Student: The target is the ribosomal protein S18 acetylase RimI from Neolewinella: MQIRTATSQDIVKTYKLYDDARSDLRRRNIFQWPDDYPSEQTVRTDIGRGELYVITDNDQIAGAICLNQRQDEQYKDINWLLDGSKVMVVHRLVVAPHLQGRGLAQKLMTFAEQLAADEGYTCIRLDAYTGHARTRQFYEQRGYRIRGEVFFPQREMPFWCFERNI

The starting design is a 74-residue minibinder: EVIYRFPPKRALRRFERALERVGDAEAFERLRAAASSEEEFIRLLYERLEARGGVEGLASRPEMTAEGVDFRVR

Backbone model:
Amino acid sequence: MQIRTATSQDIVKTYKLYDDARSDLRRRNIFQWPDDYPSEQTVRTDIGRGELYVITDNDQIAGAICLNQRQDEQYKDINWLLDGSKVMVVHRLVVAPHLQGRGLAQKLMTFAEQLAADEGYTCIRLDAYTGHARTRQFYEQRGYRIRGEVFFPQREMPFWCFERNI
Amino acid sequence: EVIYRFPPKRALRRFERALERVGDAEAFERLRAAASSEEEFIRLLYERLEARGGVEGLASRPEMTAEGVDFRVR
């Protein structure tokens, strides 16, 4: 398997990955993503900014992660404890439903953490839907700590806000 | 095993940070001036870090390919 920056050639396959994952989450009564999010335009924007990374198996896209410095407005209400002088933010982490349980999300997070170290970030911030209970243990086992909760539009349950030192 | 593939510019940032961590940041520009190609520059950077005991954070010796600079991560 390989992790690399996504290119414009990856847009269609990457959007299908998000669409499949959103459908799977909905079948499981996990409503972290509304119907139009992530959209194909979301994917195009992430790729166009050079912020989207894919994990591939040959020509198949098995997962994706978006890495940037954009914090949602709701993050201003969180009492962050760590050095925030250069923050990497994880967005839209996804693994193909049929490939889940093989450690691919772990590999994408390890890549993000290594990239943050390489480029001099001080910490990583992210949020995870509380309606998807397994995500709490996933991030806590990686050394992330919850600092609060925020609500986003069109979701009934809040999101845990996590941070970790780099 | 996972392969991390970087564009050359991003791979060079990995080396620059690794040199900073071992207190040898000035070597980066010196080796840039000495190298006659990007492939040679990357090789010299790795050799310098190896001599300073600083390769741990890179996971592997880099491999230049047509698609980018590959690092093998265990």
């Amino acid at each position: 398997m390989q992790i690399r920056t996504a290119t414009s050639q990856d847009i269609v396959k990457t959007y299908k990955l998000y669409d499949d994952a959103r459908s799977d989450l909905r079948r499981r009564n996990i409503f972290q993503w509304p119907d139009d999010y992530p959209s194909e335009q979301t994917v195009r924007t992430d790729i166009g900014r050079g912020e989207l990374y894919v994990i591939t198996d040959n020509d198949q896209i098995a997962g994706a992660i978006c890495l940037n410095q954009r914090q949602d407005e709701q993050y201003k209400d969180i009492n962050w404890l760590l050095d925030g002088s250069k923050v990497m933010v994880v967005h839209r982490l996804v693994v193909a439903p049929h490939l889940q349980g093989r450690g691919l999300a772990q590999k994408l997070m390890t890549f993000a953490e290594q990239l943050a170290a390489d480029e001099g970030y001080t910490c990583i911030r992210l949020d995870a839907y509380t309606g998807h209970a397994r995500t709490r243990q996933f991030y806590e086992q990686r050394g992330y700590r919850i600092r609060g909760e925020v609500f986003f539009p069109q979701r009934e349950m809040p999101f845990w806000c996590f941070e970790r030192n780099i | 095993e996972v392969i991390y593939r970087f564009p050359p510019k991003r791979a060079l940032r990995r080396f620059e940070r690794a040199l900073e961590r071992v207190g040898d940041a000035e070597a980066f520009e010196r080796l840039r001036a000495a190298a006659s190609s990007e492939e040679e520059f990357i090789r010299l950077l790795y050799e310098r870090l190896e001599a300073r005991g600083g390769v741990e954070g890179l996971a592997s010796r880099p491999e230049m390919t047509a698609e980018g600079v590959d690092f093998r991560v265990r």

Where do they meet?

Tutor: The binder's first strand pairs with target M1 and I3, laying side chains against target K107, F111 and Q114. Arginines on its first helix reach target Y53, A117, D118 and E119. All structures and binding effects here are predicted by computer, with none measured in a laboratory. Each round is compared with the reference, the best design so far.

Student: What does Y4Q/R5Q do? On the binder strand, Y4 packs against target I3, F111 and Q114, while R5 touches target Q2 and pairs with the I3 backbone.

Tutor: It scores below the reference. Q4 keeps only F111, and Q5 keeps only the backbone pairing. Glutamine probably covers this largely nonpolar patch less well than a ring, though either substitution could be responsible.

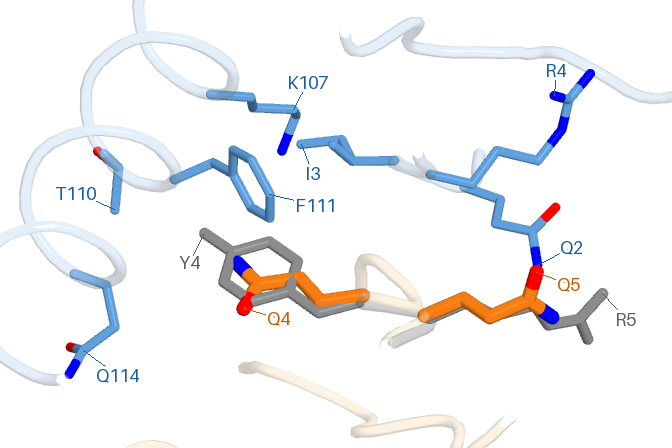
Y4Q/R5Q near target Q2, I3, F111 and Q114, with old side chains gray, new ones orange and target residues blue. The close-ups each come from a single predicted structure, whose polar contacts are dashed; some don't hold up in repeat predictions, and the text doesn't count them.

Student: And Y4F/R5A, at the same positions?

Tutor: The predicted effect is strongly negative, and the binder has no reliable placement. Phenylalanine keeps the ring, so suspicion falls on shortening R5, but the missing tyrosine hydroxyl may also matter.

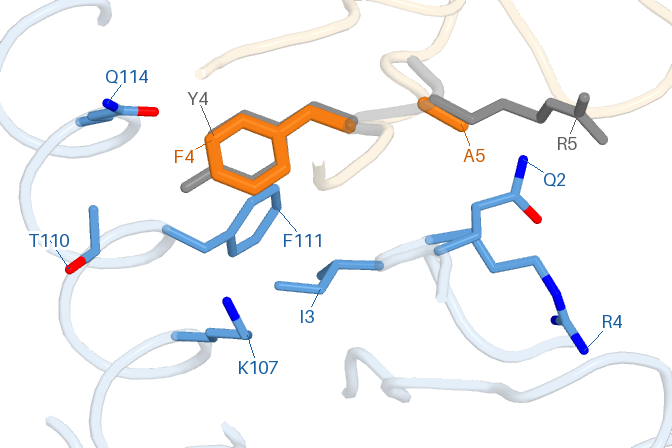
Y4F/R5A beside target Q2, I3 and F111.

Student: What about V2Y/R17A? Binder V2 rests on target I3 and K107, and helix residue R17 packs against target D118 and hydrogen-bonds to its backbone.

Tutor: It is predicted to bind much more weakly. Y2 trades I3 for target M1 and I55, keeping K107, while A17 only grazes D118. The ring may be too bulky, and alanine cannot supply arginine's hydrogen bond.

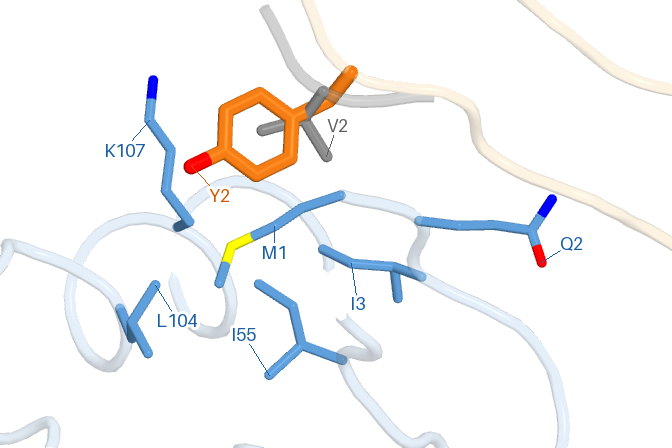
V2Y among target M1, I3, I55 and K107.

Student: How does I3L/R17K fare? Binder I3 pairs with the backbone of target M1 and I3 and touches Q2, and R17 holds D118.

Tutor: It scores below the reference. L3 keeps those contacts, but binder R5 loses target Q2, and K17 touches D118 without the hydrogen bond. Positive charge alone may not replace arginine's broad hydrogen-bonding tip.

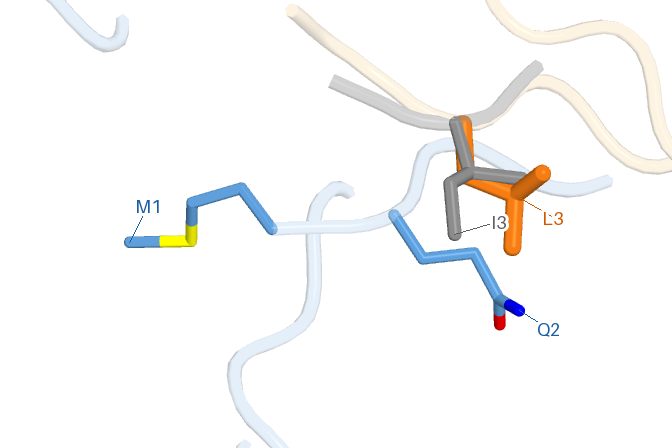
I3L beside target M1 and Q2.

Student: And R14S/R17L? Both helix arginines touch target D118, R14 through a salt bridge.

Tutor: Predicted binding is far weaker. S14 has no lasting contact, and L17 packs against target D118 and E119. Nonpolar packing is probably a poor exchange for polar bonds at this acidic patch.

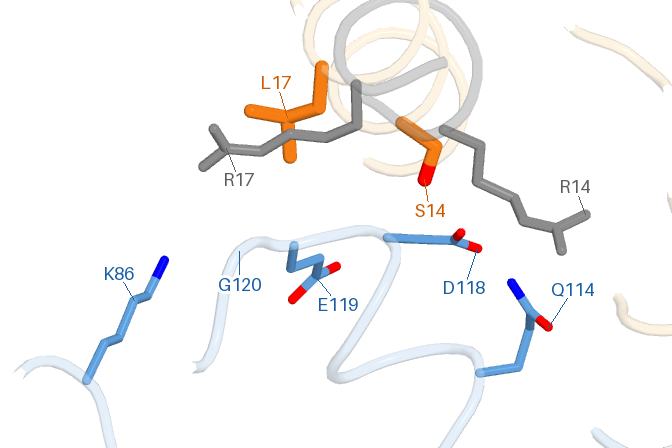
R14S/R17L near target Q114, D118 and E119.

Student: What happens with I3T/K9E? Binder I3 makes the strand pairing and touches target Q2, while helix residue K9 has no steady target contact.

Tutor: This scores above the reference and replaces it. T3 keeps the same contacts and E9 stays off the target, so those contacts don't explain the gain. Threonine suits strands and may sit well beside polar Q2, but neither substitution is tested alone.

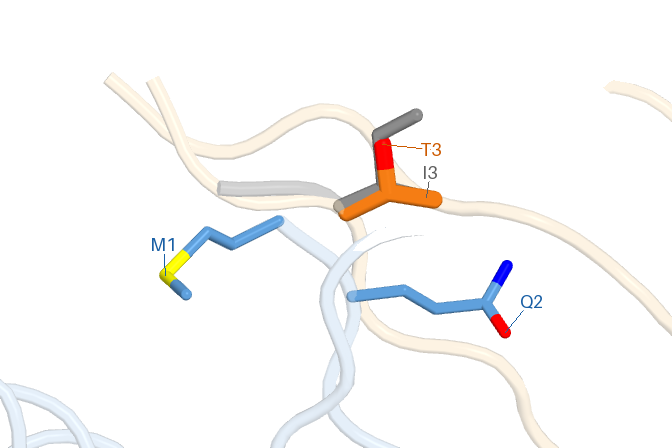
I3T beside target M1 and Q2.

Student: From there, what about R10S/R17E? Helix residue R10 hydrogen-bonds to target Y53 and forms a salt bridge with E119, and R17 now touches both D118 and E119.

Tutor: The predicted effect is sharply negative, with no dependable pose. Serine is likely too short to reach R10's partners, and glutamate would bring negative charge to an acidic surface.

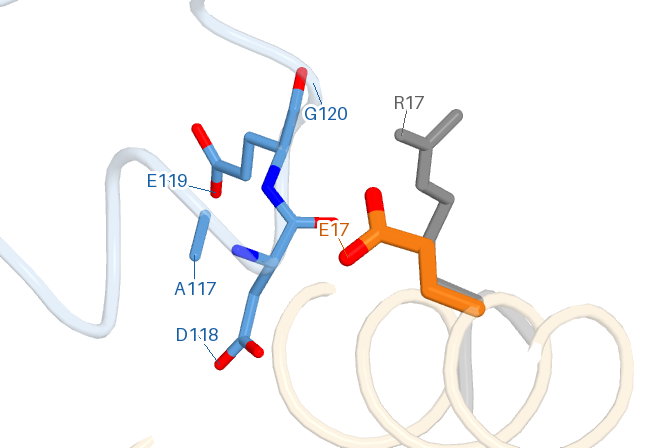
R17E overlaid on the reference pose near target D118 and E119.

Student: And E1Q/R5I? Binder E1, just before the strand, brushes target M1, and R5 lies against target Q2.

Tutor: It scores far below the reference, and the docking is uncertain. Isoleucine favors strands, so strand preference alone seems insufficient at position 5, although E1Q may contribute.

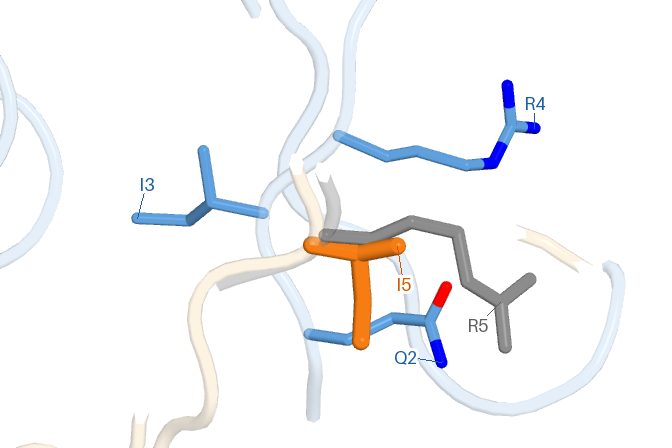
R5I near target Q2, I3 and R4.

Student: What does R5A/R10S do, changing the arginines at target Q2 and at Y53 and E119?

Tutor: It is predicted to bind far more weakly, without a trustworthy arrangement. Short side chains probably loosen the strand and helix together.

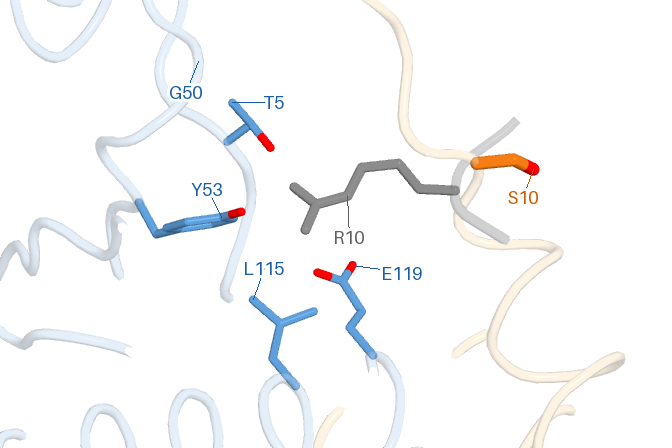
R10S overlaid on the reference pose near target Y53, L115 and E119.

Student: How about Y4W/R5Q? Binder Y4 now hydrogen-bonds to target Q114 besides its packing, and R5 still touches Q2.

Tutor: The score falls far below the reference, and no clear pose emerges. Y4Q/R5Q held a pose, which hints that tryptophan is too large, though that round used an earlier reference.

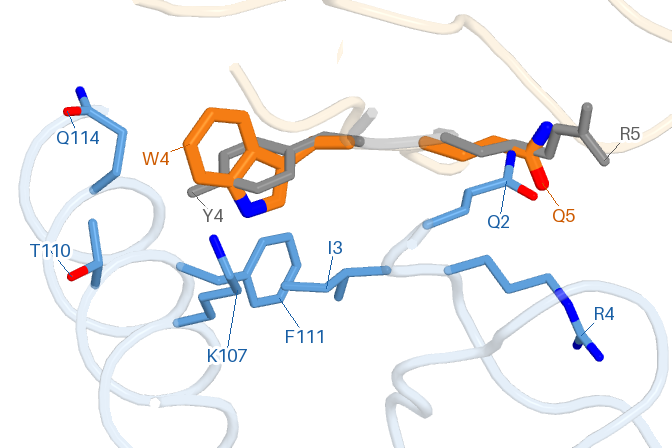
Y4W/R5Q near target Q2, I3, F111 and Q114.

Student: And R10G/R17Q, at the arginines holding target Y53, E119 and D118?

Tutor: The predicted effect is heavily negative, and the placement is unreliable. Both positive charges disappear, and glycine may also weaken the helix.

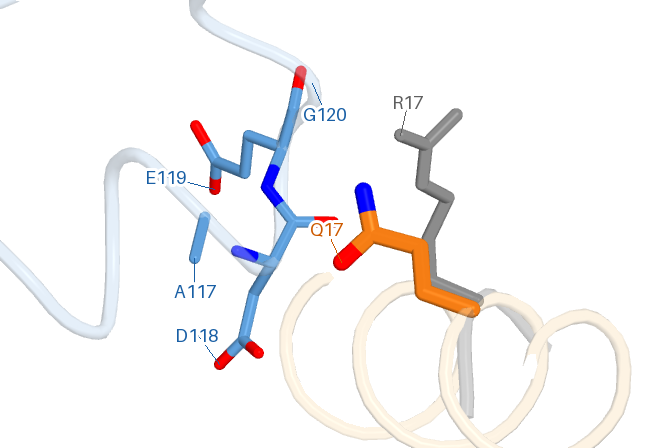
R17Q overlaid on the reference pose near target D118 and E119.

Student: What about R5E/R14Y? Binder R5 touches target Q2, and R14 forms its salt bridge with D118.

Tutor: This scores well below the reference, with no convincing complex. Tyrosine cannot make that salt bridge, and the charge reversal on the strand may add to the loss.

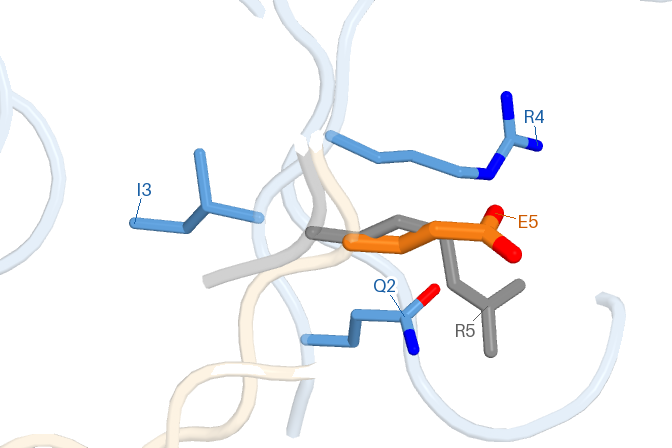
R5E overlaid on the reference pose near target Q2, I3 and R4.

Student: And R10H/R21N? Binder R10 links target Y53 and E119, while R21, further along the helix, now has a salt bridge with D118.

Tutor: Binding is predicted to be much weaker. H10 hydrogen-bonds to E119 but loses Y53, and N21 has no stable contact. Binder R13 picks up a salt bridge with E119, while Y4 loses its hydrogen bond to Q114. Shorter and mostly neutral, histidine probably replaces arginine only in part.

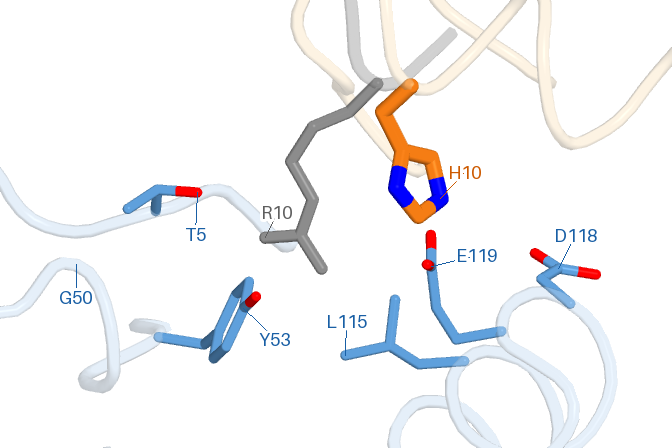
R10H near target Y53, L115 and E119.

Student: How does R5L/R14Q fare, at the residues facing target Q2 and D118?

Tutor: It scores far below the reference and finds no reliable pose. Glutamine lacks the charge to pair with D118, and leucine may suit polar Q2 poorly.

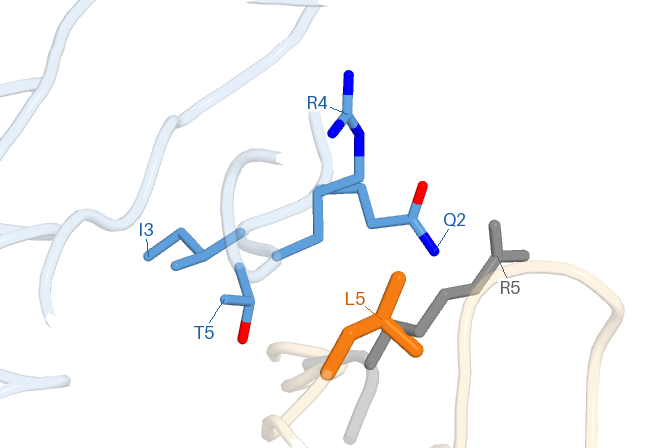
R5L near target Q2, I3 and T5.

Student: What about F6M/R21Y? Strand residue F6 packs against target F111 and L115, and binder R21 pairs with D118.

Tutor: The predicted effect is strongly negative, leaving the binder's position uncertain. Flexible methionine may pack less firmly than a ring, and tyrosine gives up the charge pairing.

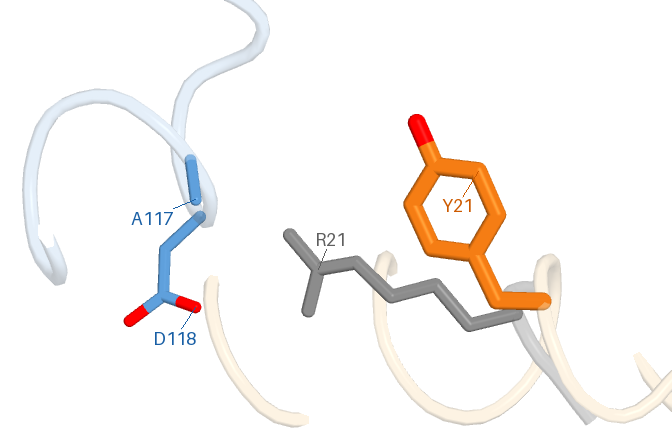
R21Y overlaid on the reference pose near target A117 and D118.

Student: And P7S/G57E? Both are in binder loops, with P7 just grazing target T5 and G57 making no steady contact.

Tutor: It is predicted to bind more tightly and becomes the reference. Neither new residue holds the target. Binder R10 gains packing against target L115 and R13 gains a salt bridge with E119, while F6 loses L115. Removing proline may let the helix settle differently, but G57E could also be responsible.

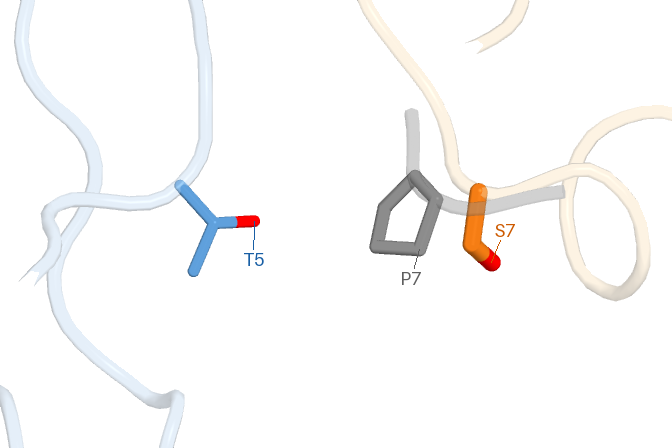
P7S near target T5.

Student: What does R10H/R21Y do here? Binder R10 contacts target Y53, L115 and E119, while R21 now only skims Q114, A117 and D118.

Tutor: It scores far below the reference. H10 keeps L115 and hydrogen-bonds to E119, but lacks the salt bridge and the Y53 bond. Y21 makes no lasting contact. Since R21 was barely engaged, R10H is the likelier cause.

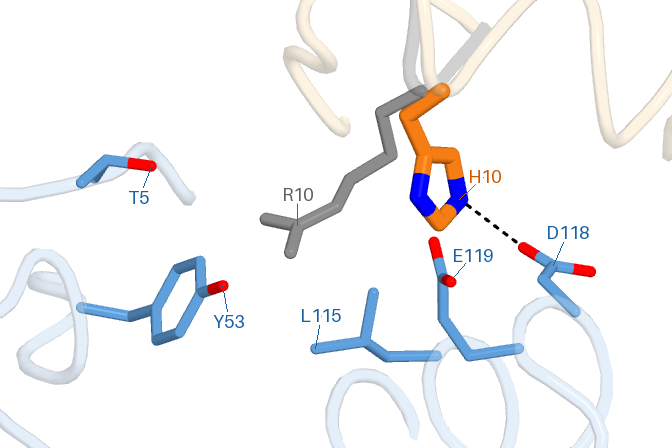
R10H beside target Y53, L115 and E119.

Student: And V2L/R5V? Binder V2 sits against target I3 and K107, and R5 against Q2.

Tutor: Predicted binding drops steeply, with no credible pose. Leucine may crowd position 2, and valine may be too short to replace R5.

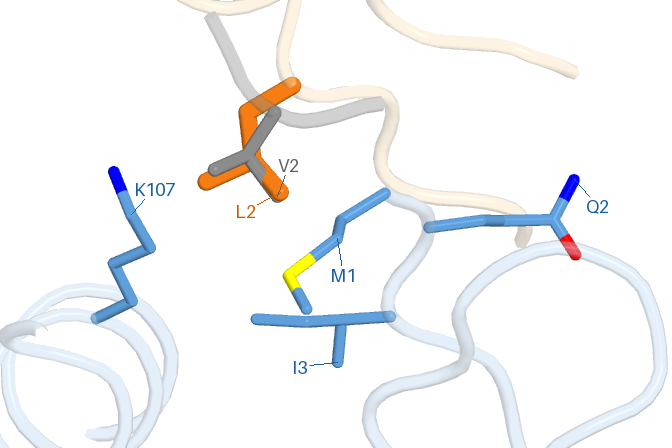
V2L near target M1, I3 and K107.

Student: What about T3W/Y4V? Binder T3 pairs with the target strand and touches Q2, while Y4 packs against target I3 and F111.

Tutor: The predicted effect is negative. W3 keeps the pairing but loses Q2, and V4 retains both partners. Binder E1 gains backbone bonding to target M1, V2 reaches I55 and F6 regains L115, yet these don't compensate. Valine may simply cover less surface than tyrosine.

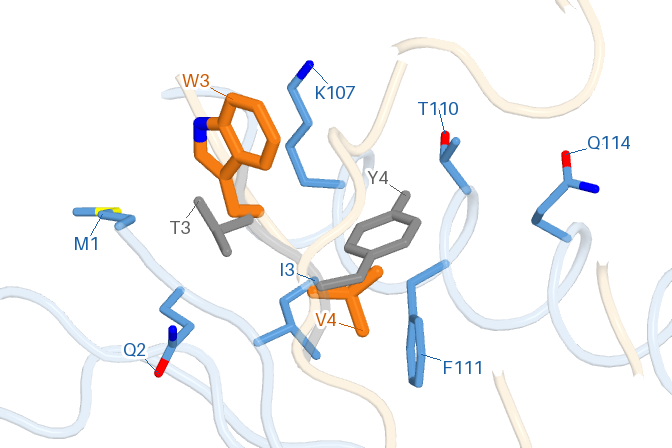
T3W/Y4V near target Q2, I3 and F111.

Student: Which design is best overall?

Tutor: The one carrying I3T/K9E and P7S/G57E, which scores far above the start and has a confidently predicted interface: EVTYRFSPERALRRFERALERVGDAEAFERLRAAASSEEEFIRLLYERLEARGGVEELASRPEMTAEGVDFRVR

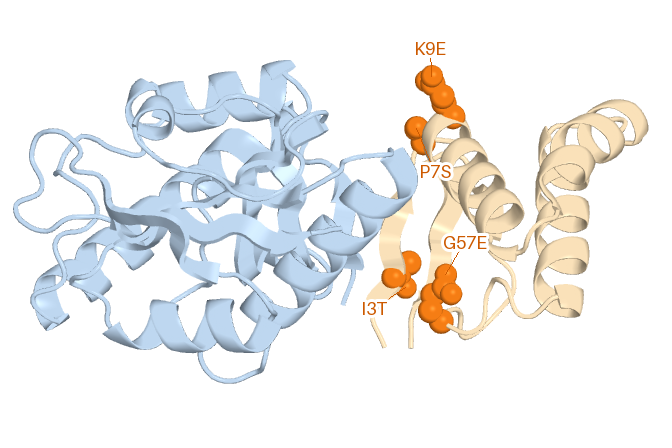
The final complex, with the target pale blue, the binder pale orange and side chains that differ from the start as orange spheres.

Student: So what does this target want from a binder?

Tutor: The predictions favor a strand paired with target M1 and I3. It carries a small nonpolar V2 against target I3 and K107, aromatic Y4 and F6 against F111, and T3 and a long, polar R5 beside Q2. On the helix they favor arginines: R10 for target Y53 and E119, R13 for E119, and R14 and R17 for D118.

They disfavor extra bulk at binder positions 2 to 4 and shorter, neutral or acidic replacements for the contacting arginines. Every round that replaces R5, R10, R14 or R17 scores lower, though substitutions always come in pairs, so individual blame remains an inference. Both predicted gains leave those arginines intact and alter the edges of the interface or positions outside it.